User: What surface of this Eubacteriales ATPase does the minibinder cover?

Target: MADRDFLEEIKHTEAEAASRIENAREEAQLQRQMARQQAGELIDGAYRKAGAIRQEKMKQAEKQYHDLVSGNSSSHHATPIRVPEDTMAKTAEMLAERIVSILEHR

Starting binder: SSEEEESDESEAELKRSLLRVGRILLEFKRIFGEEAAVELVARLARRLRRRMDEEDVGDILAKVILYLYPDGEEILRAEEEELEAA

In silico complex, binder last:
């Protein structure tokens, strides 16, 4: 009688633990699915905005080139930044090499 | 068609590299300000145009510029999570 009650209590505890583990796995899967959907929506929106920004930046670069050729550049050419020129140049080179290395390896 | 696996691996590595670029841009913006970060992107664009097609440069710039926007850190974090899940 006591042994049988003890075995039934163990079985109940094991079933409860298994159920809690399965529920936790299901919750984690749902959270991952929701995160992926939210990320996809943000990325899609970002790509639409990026198309417009890319077009604007290309036009800005053309304007900067025209201003340099015409000698009419000083009011908008410089960035009023505290960055040492060496730091700026090294960082730009490092980023460019990282990207080029990946694409050329393709 | 059996080469899709290598294409997927190359695409994942490019994404990881762009995410690292995004982290550097965000830190640069935090330390030196938005104008400095935009100048960095402009210098990056100039260097890339010497090495690759204008279309590819535009695609890369479109991705990395998003990280400088107010939602940029959230976008980068979401992309990092997506890459980890793949």
């Amino acid at each position: 009688m006591a042994d049988r009650d003890f075995l039934e209590e163990i079985k109940h505890t094991e079933a409860e633990a298994a159920s809690r583990i399965e529920n936790a796995r299901e919750e984690a899967q749902l959270q991952r699915q929701m995160a992926r959907q939210q990320a996809g929506e943000l990325i899609d929106g970002a790509y639409r905005k990026a198309g417009a920004i890319r077009q604007e930046k290309m036009k800005q670069a053309e304007k900067q080139y025209h201003d340099l050729v015409s000698g009419n550049s000083s009011s908008h050419h410089a960035t009023p930044i505290r960055v040492p020129e060496d730091t700026m140049a090294k960082t730009a080179e490092m980023l460019a090499e990282r990207i080029v290395s990946i694409l050329e390896h393709r | 068609s059996s080469e899709e696996e290598e294409s997927d691996e190359s695409e994942a590595e490019l994404k990881r590299s762009l995410l690292r670029v995004g982290r550097i841009l965000l830190e640069f913006k935090r330390i030196f300000g938005e104008e400095a970060a935009v100048e960095l992107v402009a210098r990056l664009a100039r260097r890339l145009r010497r090495r690759m097609d204008e279309e590819d440069v535009g695609d890369i710039l479109a991705k990395v510029i998003l990280y400088l926007y107010p939602d940029g850190e959230e976008i980068l974090r979401a992309e990092e999570e997506e890459l980890e899940a793949a």

Expert: Mainly a helical face of the target running from Met88 to Leu103, largely hydrophobic with charged edges. The binder's first two helices lie along it, while its later segments reach the target between Ile43 and Ile53. All structures and binding effects here are computed rather than measured, and may be mistaken.

User: The first mutant combines F32S, R47E and E79K. Binder Phe32 touches target Val83, Arg47 forms a salt bridge with target Glu93, and Glu79 meets target Ile43. Is binding diminished?

Expert: Yes, it is predicted to be, and the complex cannot be modelled reliably. Putting an acid beside target Glu93 is a plausible cause, but the swaps are not separated. The starting design remains the baseline.

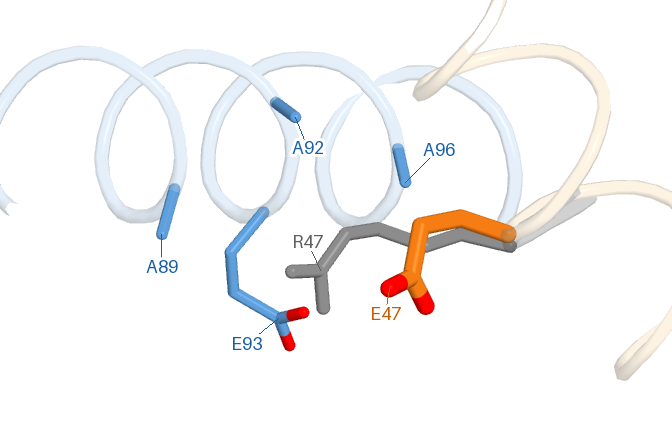
R47E overlaid on the earlier pose near target Ala92, Glu93 and Ala96, with the old side chain gray, the new one orange and target residues blue. Only one of the repeated predictions is pictured each time, with dashes for its possible hydrogen bonds; the text follows the consensus of the predictions, so the two can differ.

User: Binder Arg43 pairs with target Glu85 and rests against Met88. Is binding worse or better with R43Y?

Expert: Worse in the prediction, again with no dependable placement. Tyrosine lacks the positive charge, so the lost salt bridge probably matters.

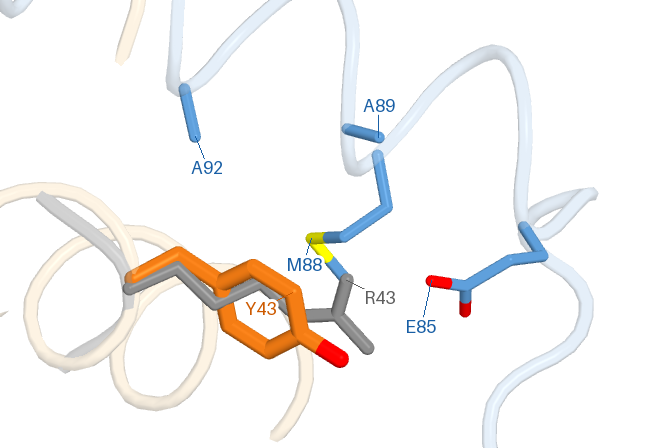
R43Y overlaid on the earlier pose near target Glu85 and Met88.

User: Binder Val64, in the third helix, has no lasting target contact. Is V64Y neutral?

Expert: No, it is predicted to be beneficial and becomes the baseline. The tyrosine only grazes target Ile99, but the binder shifts, bringing its Leu14 to target Arg106 and its Leu18 from target Ile99 to Ile102. The gain may come from this repositioning.

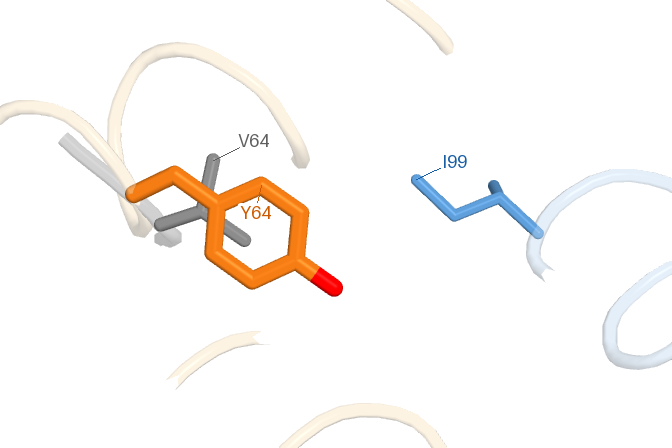
V64Y near target Ile99, with the old binder overlaid on the new pose.

User: In this pose, binder loop residue Tyr69 hydrogen-bonds to target Gln64. Does Y69W diminish binding?

Expert: Yes, in the model. Tryptophan just brushes target Lys49, the binder moves, and its Leu14 leaves target Arg106. Tyrosine's hydroxyl probably helps fix the pose.

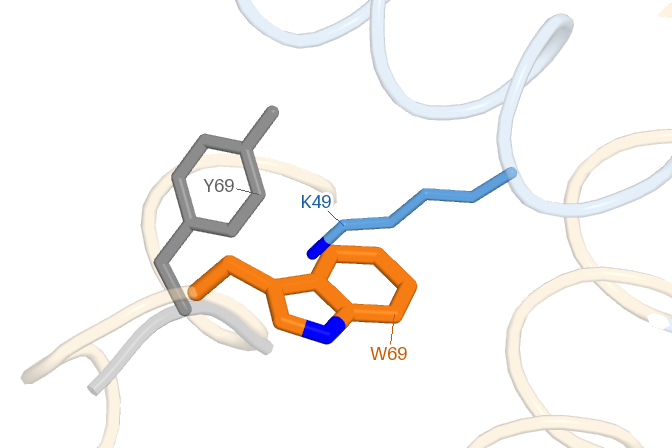
Y69W near target Lys49, with the old binder overlaid on the new pose.

User: Binder Arg47 lies across target Ala92 and Ala96 and pairs with Glu93. Is R47S worse or better?

Expert: Computed binding is worse. Serine keeps only a faint touch on target Ala96, and seemingly lacks both the reach and the charge for this site.

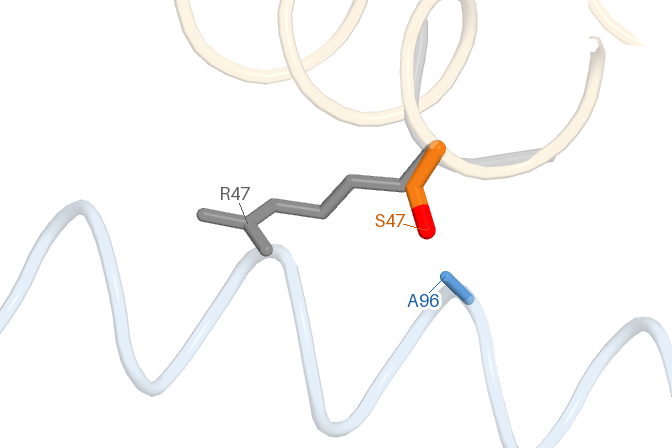
R47S near target Ala96, with the old binder overlaid on the new pose.

User: Binder Leu61, early in the third helix, makes no consistent target contact. Is L61P a neutral change?

Expert: No, the prediction improves, and the baseline takes it. Proline sits against target Tyr65, while binder Asp59 and Lys63 reach target Met58 and binder Ala62 meets target Glu62. Proline is often tolerated near a helix's beginning, and may set this one against the target.

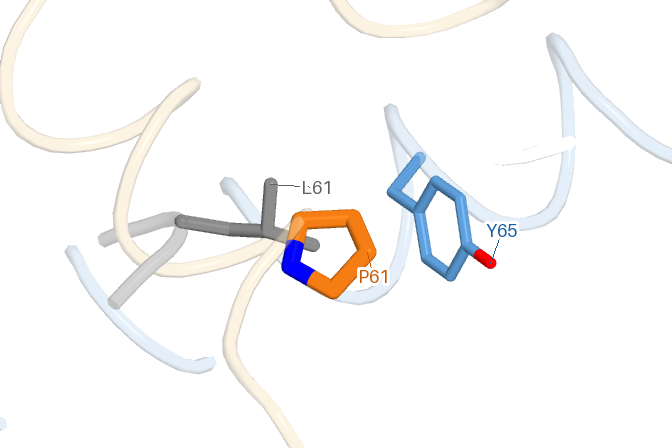
L61P beside target Tyr65.

User: What about E35D, V38I and L66M together? Binder Glu35 touches target Thr79, Val38 skims target Gln64 and Leu68, and Leu66 contacts target Lys57 and Met58. Is binding diminished?

Expert: No, it is predicted to be enhanced, and all three join the baseline. Asp35 has no stable contact, Ile38 settles against target Gln64, and Met66 adds target Arg54 to leucine's partners. Fuller packing may explain it, though no single swap can be credited.

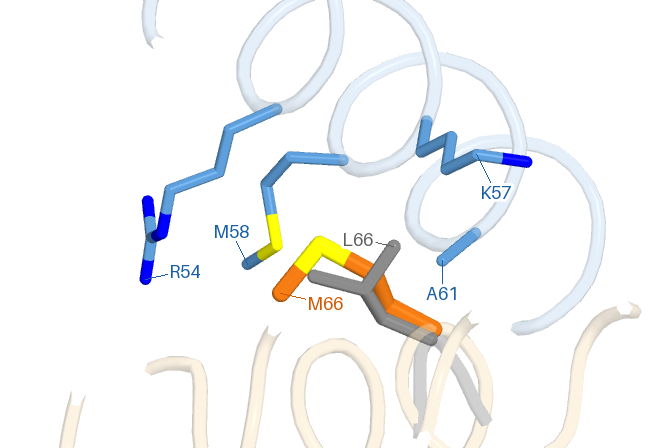
L66M among target Arg54, Lys57, Met58 and Ala61.

User: Binder Glu13, in the first helix, now has no regular partner on the target. Is E13R worse or better?

Expert: Neither; predicted binding is about unchanged, so the baseline stays. Arginine finds no partner either, which probably makes the charge reversal harmless.

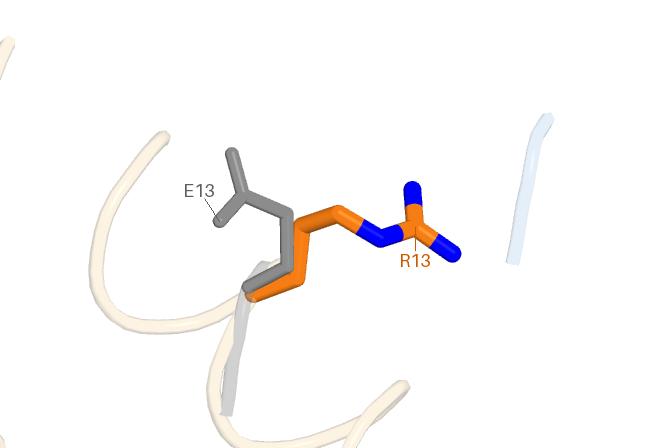
E13R, with no target residue near enough to draw.

User: Binder Ile60 leans on target Leu103. Is I60L neutral?

Expert: Yes, roughly neutral in the model, and it is not adopted. Leucine meets target Ile99 instead, while binder Tyr64 loses that contact. One hydrophobic contact appears to replace another.

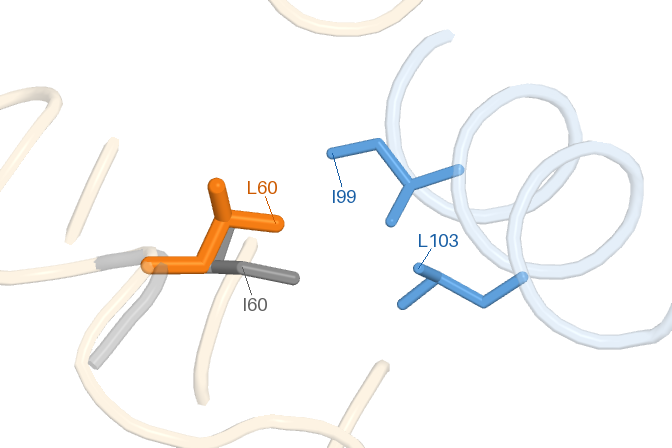
I60L near target Ile99 and Leu103.

User: Take R47H, L48F and A62F. Binder Arg47 bridges to target Glu93, Leu48 covers target Ala96 and Ile99, and Ala62 touches target Glu62. Is binding diminished?

Expert: Yes, sharply, by prediction. His47 retains target Ala92 and Ala96 but loses the salt bridge, Phe48 keeps only target Ile99, and Phe62 adds target Tyr65. Binder Tyr69 also loses a hydrogen bond to the backbone of target Ala61. The missing charge fits the R47S result, but the added bulk could contribute.

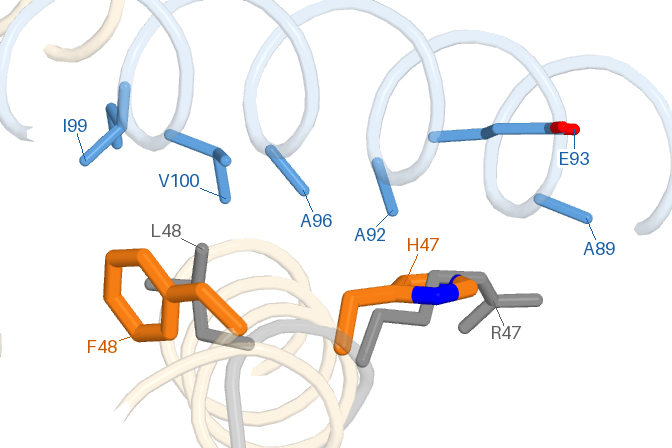
R47H and L48F near target Ala92, Glu93, Ala96 and Ile99.

User: Binder Arg46 is in light contact with target Leu68, Arg49 with target Tyr65 and Val69, and Tyr64 rests on target Ile99. Is binding worse or better with R46A, R49P and Y64F?

Expert: Much worse, as computed. Ala46 loses contact, Pro49 meets target Val100, Phe64 stays on target Ile99, and the pose moves. A proline within the second helix could disrupt its backbone hydrogen bonds, although its effect is not isolated.

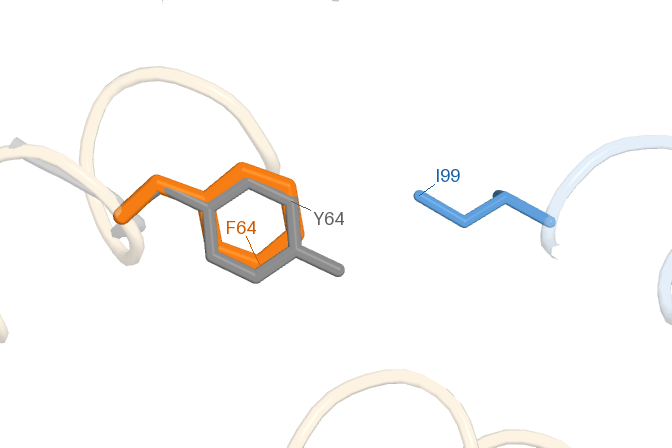
Y64F near target Ile99, with the old binder overlaid on the new pose.

User: Binder Leu18 touches target Ile99 and Ile102, Leu25 touches target Leu95, and Met66 spans target Arg54, Lys57 and Met58. Is combining L18Q, L25G and M66G neutral?

Expert: No, it is predicted to be strongly detrimental. Gln18 only grazes target Ile102, Gly25 loses contact, Gly66 hardly reaches target Arg54, and the binder shifts. Together the swaps remove much hydrophobic surface, and the glycines may also loosen their helices.

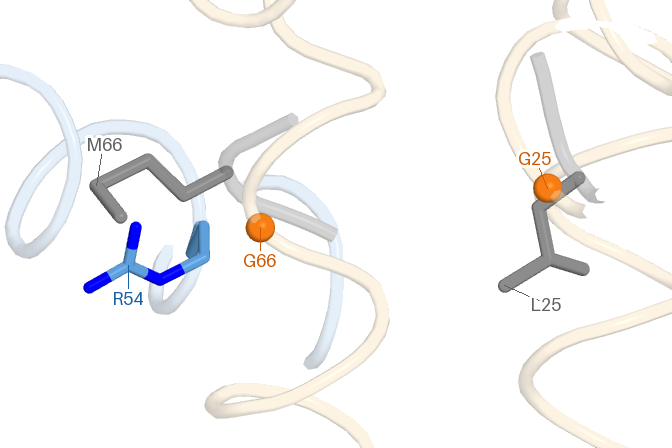
M66G and L25G, with target Arg54 drawn and the old binder overlaid on the new pose.

User: Binder Arg51 pairs with target Glu97 and lies against Val100. Does R51Q diminish binding?

Expert: No, predicted binding is essentially undiminished, though the baseline keeps arginine. Glutamine still touches target Val100, suggesting that this salt bridge adds little.

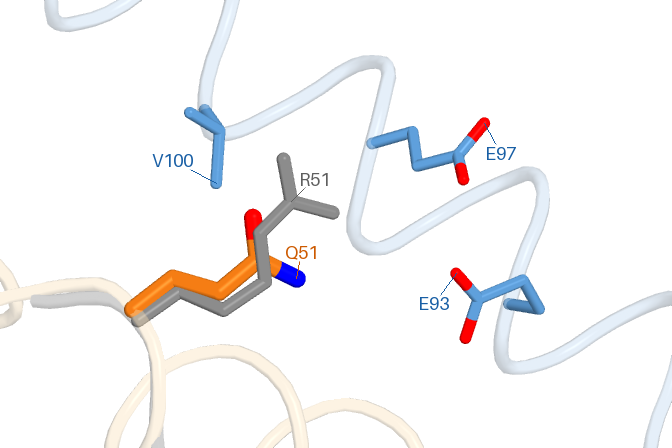
R51Q near target Glu93, Glu97 and Val100.

User: Binder Pro61 sits against target Tyr65. Is P61V worse or better?

Expert: The model has it worse. Valine still touches target Tyr65, but binder Ile38 leaves target Gln64 and binder Asp59 leaves target Met58. Since proline outperforms both leucine and valine, its backbone constraint may matter more than hydrophobicity.

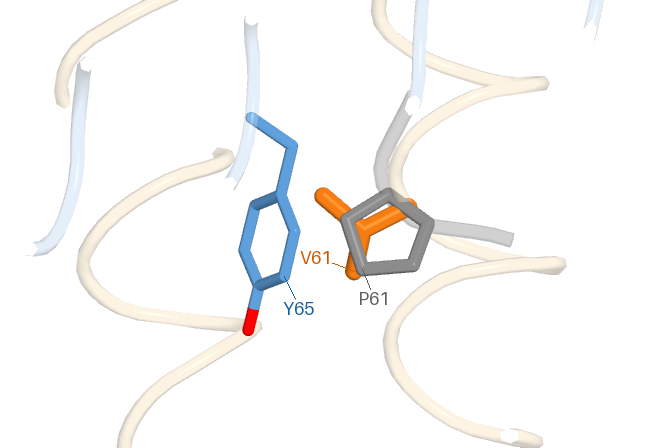
P61V beside target Tyr65, with the old binder overlaid on the new pose.

User: Consider F32H, A45G and K63V. Binder Phe32 contacts target Val83, Ala45 contacts target Tyr65, and Lys63 touches target Met58 close to Arg54. Is that neutral?

Expert: No, it is beneficial in the prediction, and all three enter the baseline. His32 keeps target Val83, Gly45 only skims target Tyr65, and Val63 keeps target Met58 without placing a positive charge near Arg54. Binder Asp35 and Glu39 also reach target His77 and Ile81, respectively. Less repulsion is a plausible reason, but the swaps share the result.

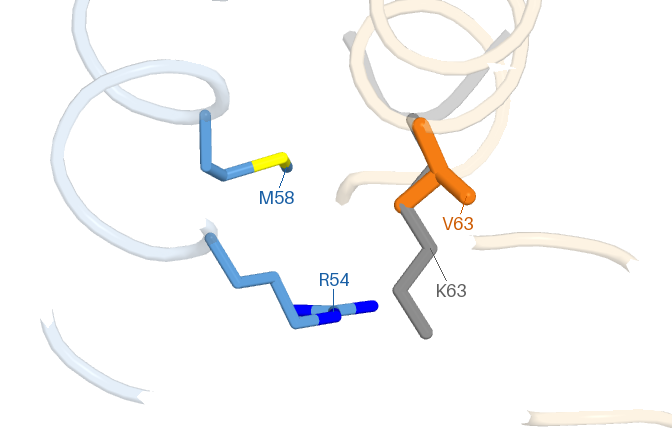
K63V near target Arg54 and Met58.

User: Binder Ser17 touches target Ile102, Arg77 has no persistent contact, and Glu79 now pairs with target Arg54. Is binding diminished with S17K, R77E and E79D?

Expert: No, it is computed to be about the same, and the baseline stands. Lys17 still meets target Ile102, Glu77 remains free of the target, and Asp79 preserves the salt bridge, which probably explains the tolerance.

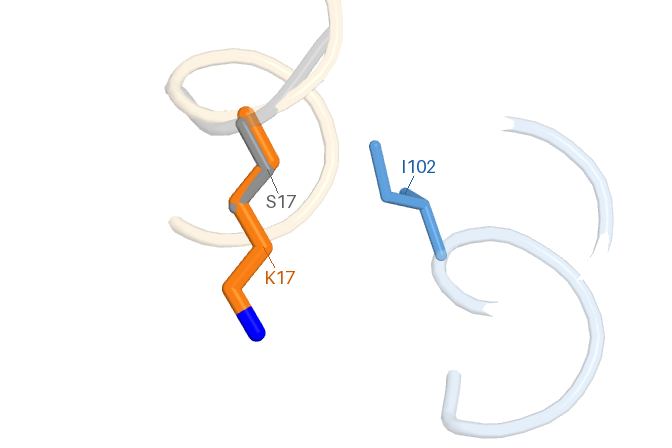
S17K beside target Ile102.

User: Binder Val21 contacts target Arg98 and Ile99, Phe28 contacts target Val83, Met88 and Thr91, and Met52 contacts target Val100 and Leu103. Is binding worse or better with V21F, F28N and M52I?

Expert: Far worse, by prediction. Phe21 reaches target Ala92, Leu95, Ala96 and Ile99, Asn28 scarcely meets target Met88, and Ile52 adds target Glu104. The pose shifts, and binder Ser17 and Leu18 leave target Ile102. Extra bulk at 21 and the lost ring at 28 may together unseat the first helix.

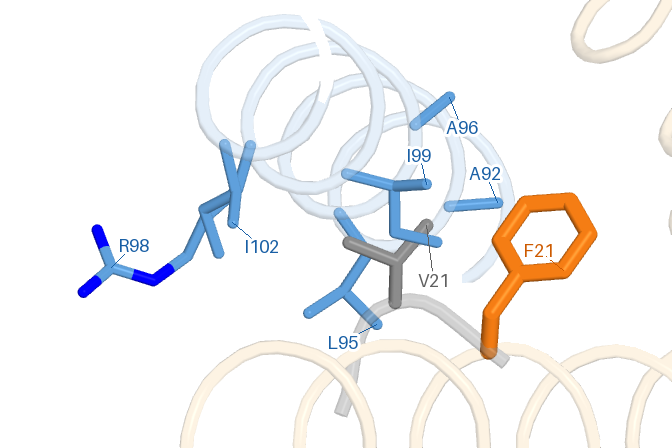
V21F near target Ala92, Leu95, Ala96 and Ile99.

User: Which design comes out best overall?

Expert: The baseline carrying F32H, E35D, V38I, A45G, L61P, K63V, V64Y and L66M. It has a confidently modelled interface and is predicted to bind far better than the start.

Final binder: SSEEEESDESEAELKRSLLRVGRILLEFKRIHGEDAAIELVARLGRRLRRRMDEEDVGDIPAVYIMYLYPDGEEILRAEEEELEAA

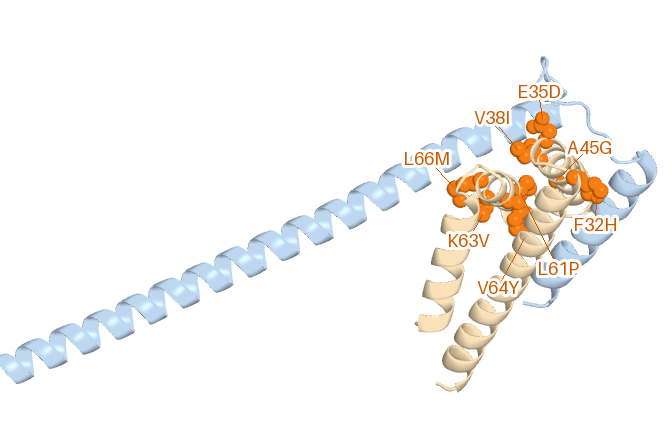
The final complex, with the target pale blue, the binder pale orange and the changed side chains as orange spheres.

User: So what does this target want from a binder?

Expert: The predictions favor hydrophobic coverage from target Met88 to Leu103, supplied by binder Leu18, Val21, Leu25, Phe28 and Leu48, though those positions are probed only in combinations. They favor arginine at binder 43 and 47, near target Glu85 and Glu93, while the charge at 51 seems dispensable.

They also favor tyrosine at binder 64, apparently for the pose it brings, and a grip on the target helix from Arg54 to Val69. There, binder Pro61 meets target Tyr65 and binder Tyr69 hydrogen-bonds to target Gln64. With less direct support, that helix suits methionine at binder 66, an uncharged residue at 63 and an acid at 79.

They argue against replacing binder Arg43, Arg47, Pro61 or Tyr69 and, more tentatively, against proline within the second helix, larger rings at 21 or 48, and small or polar residues at the hydrophobic contacts.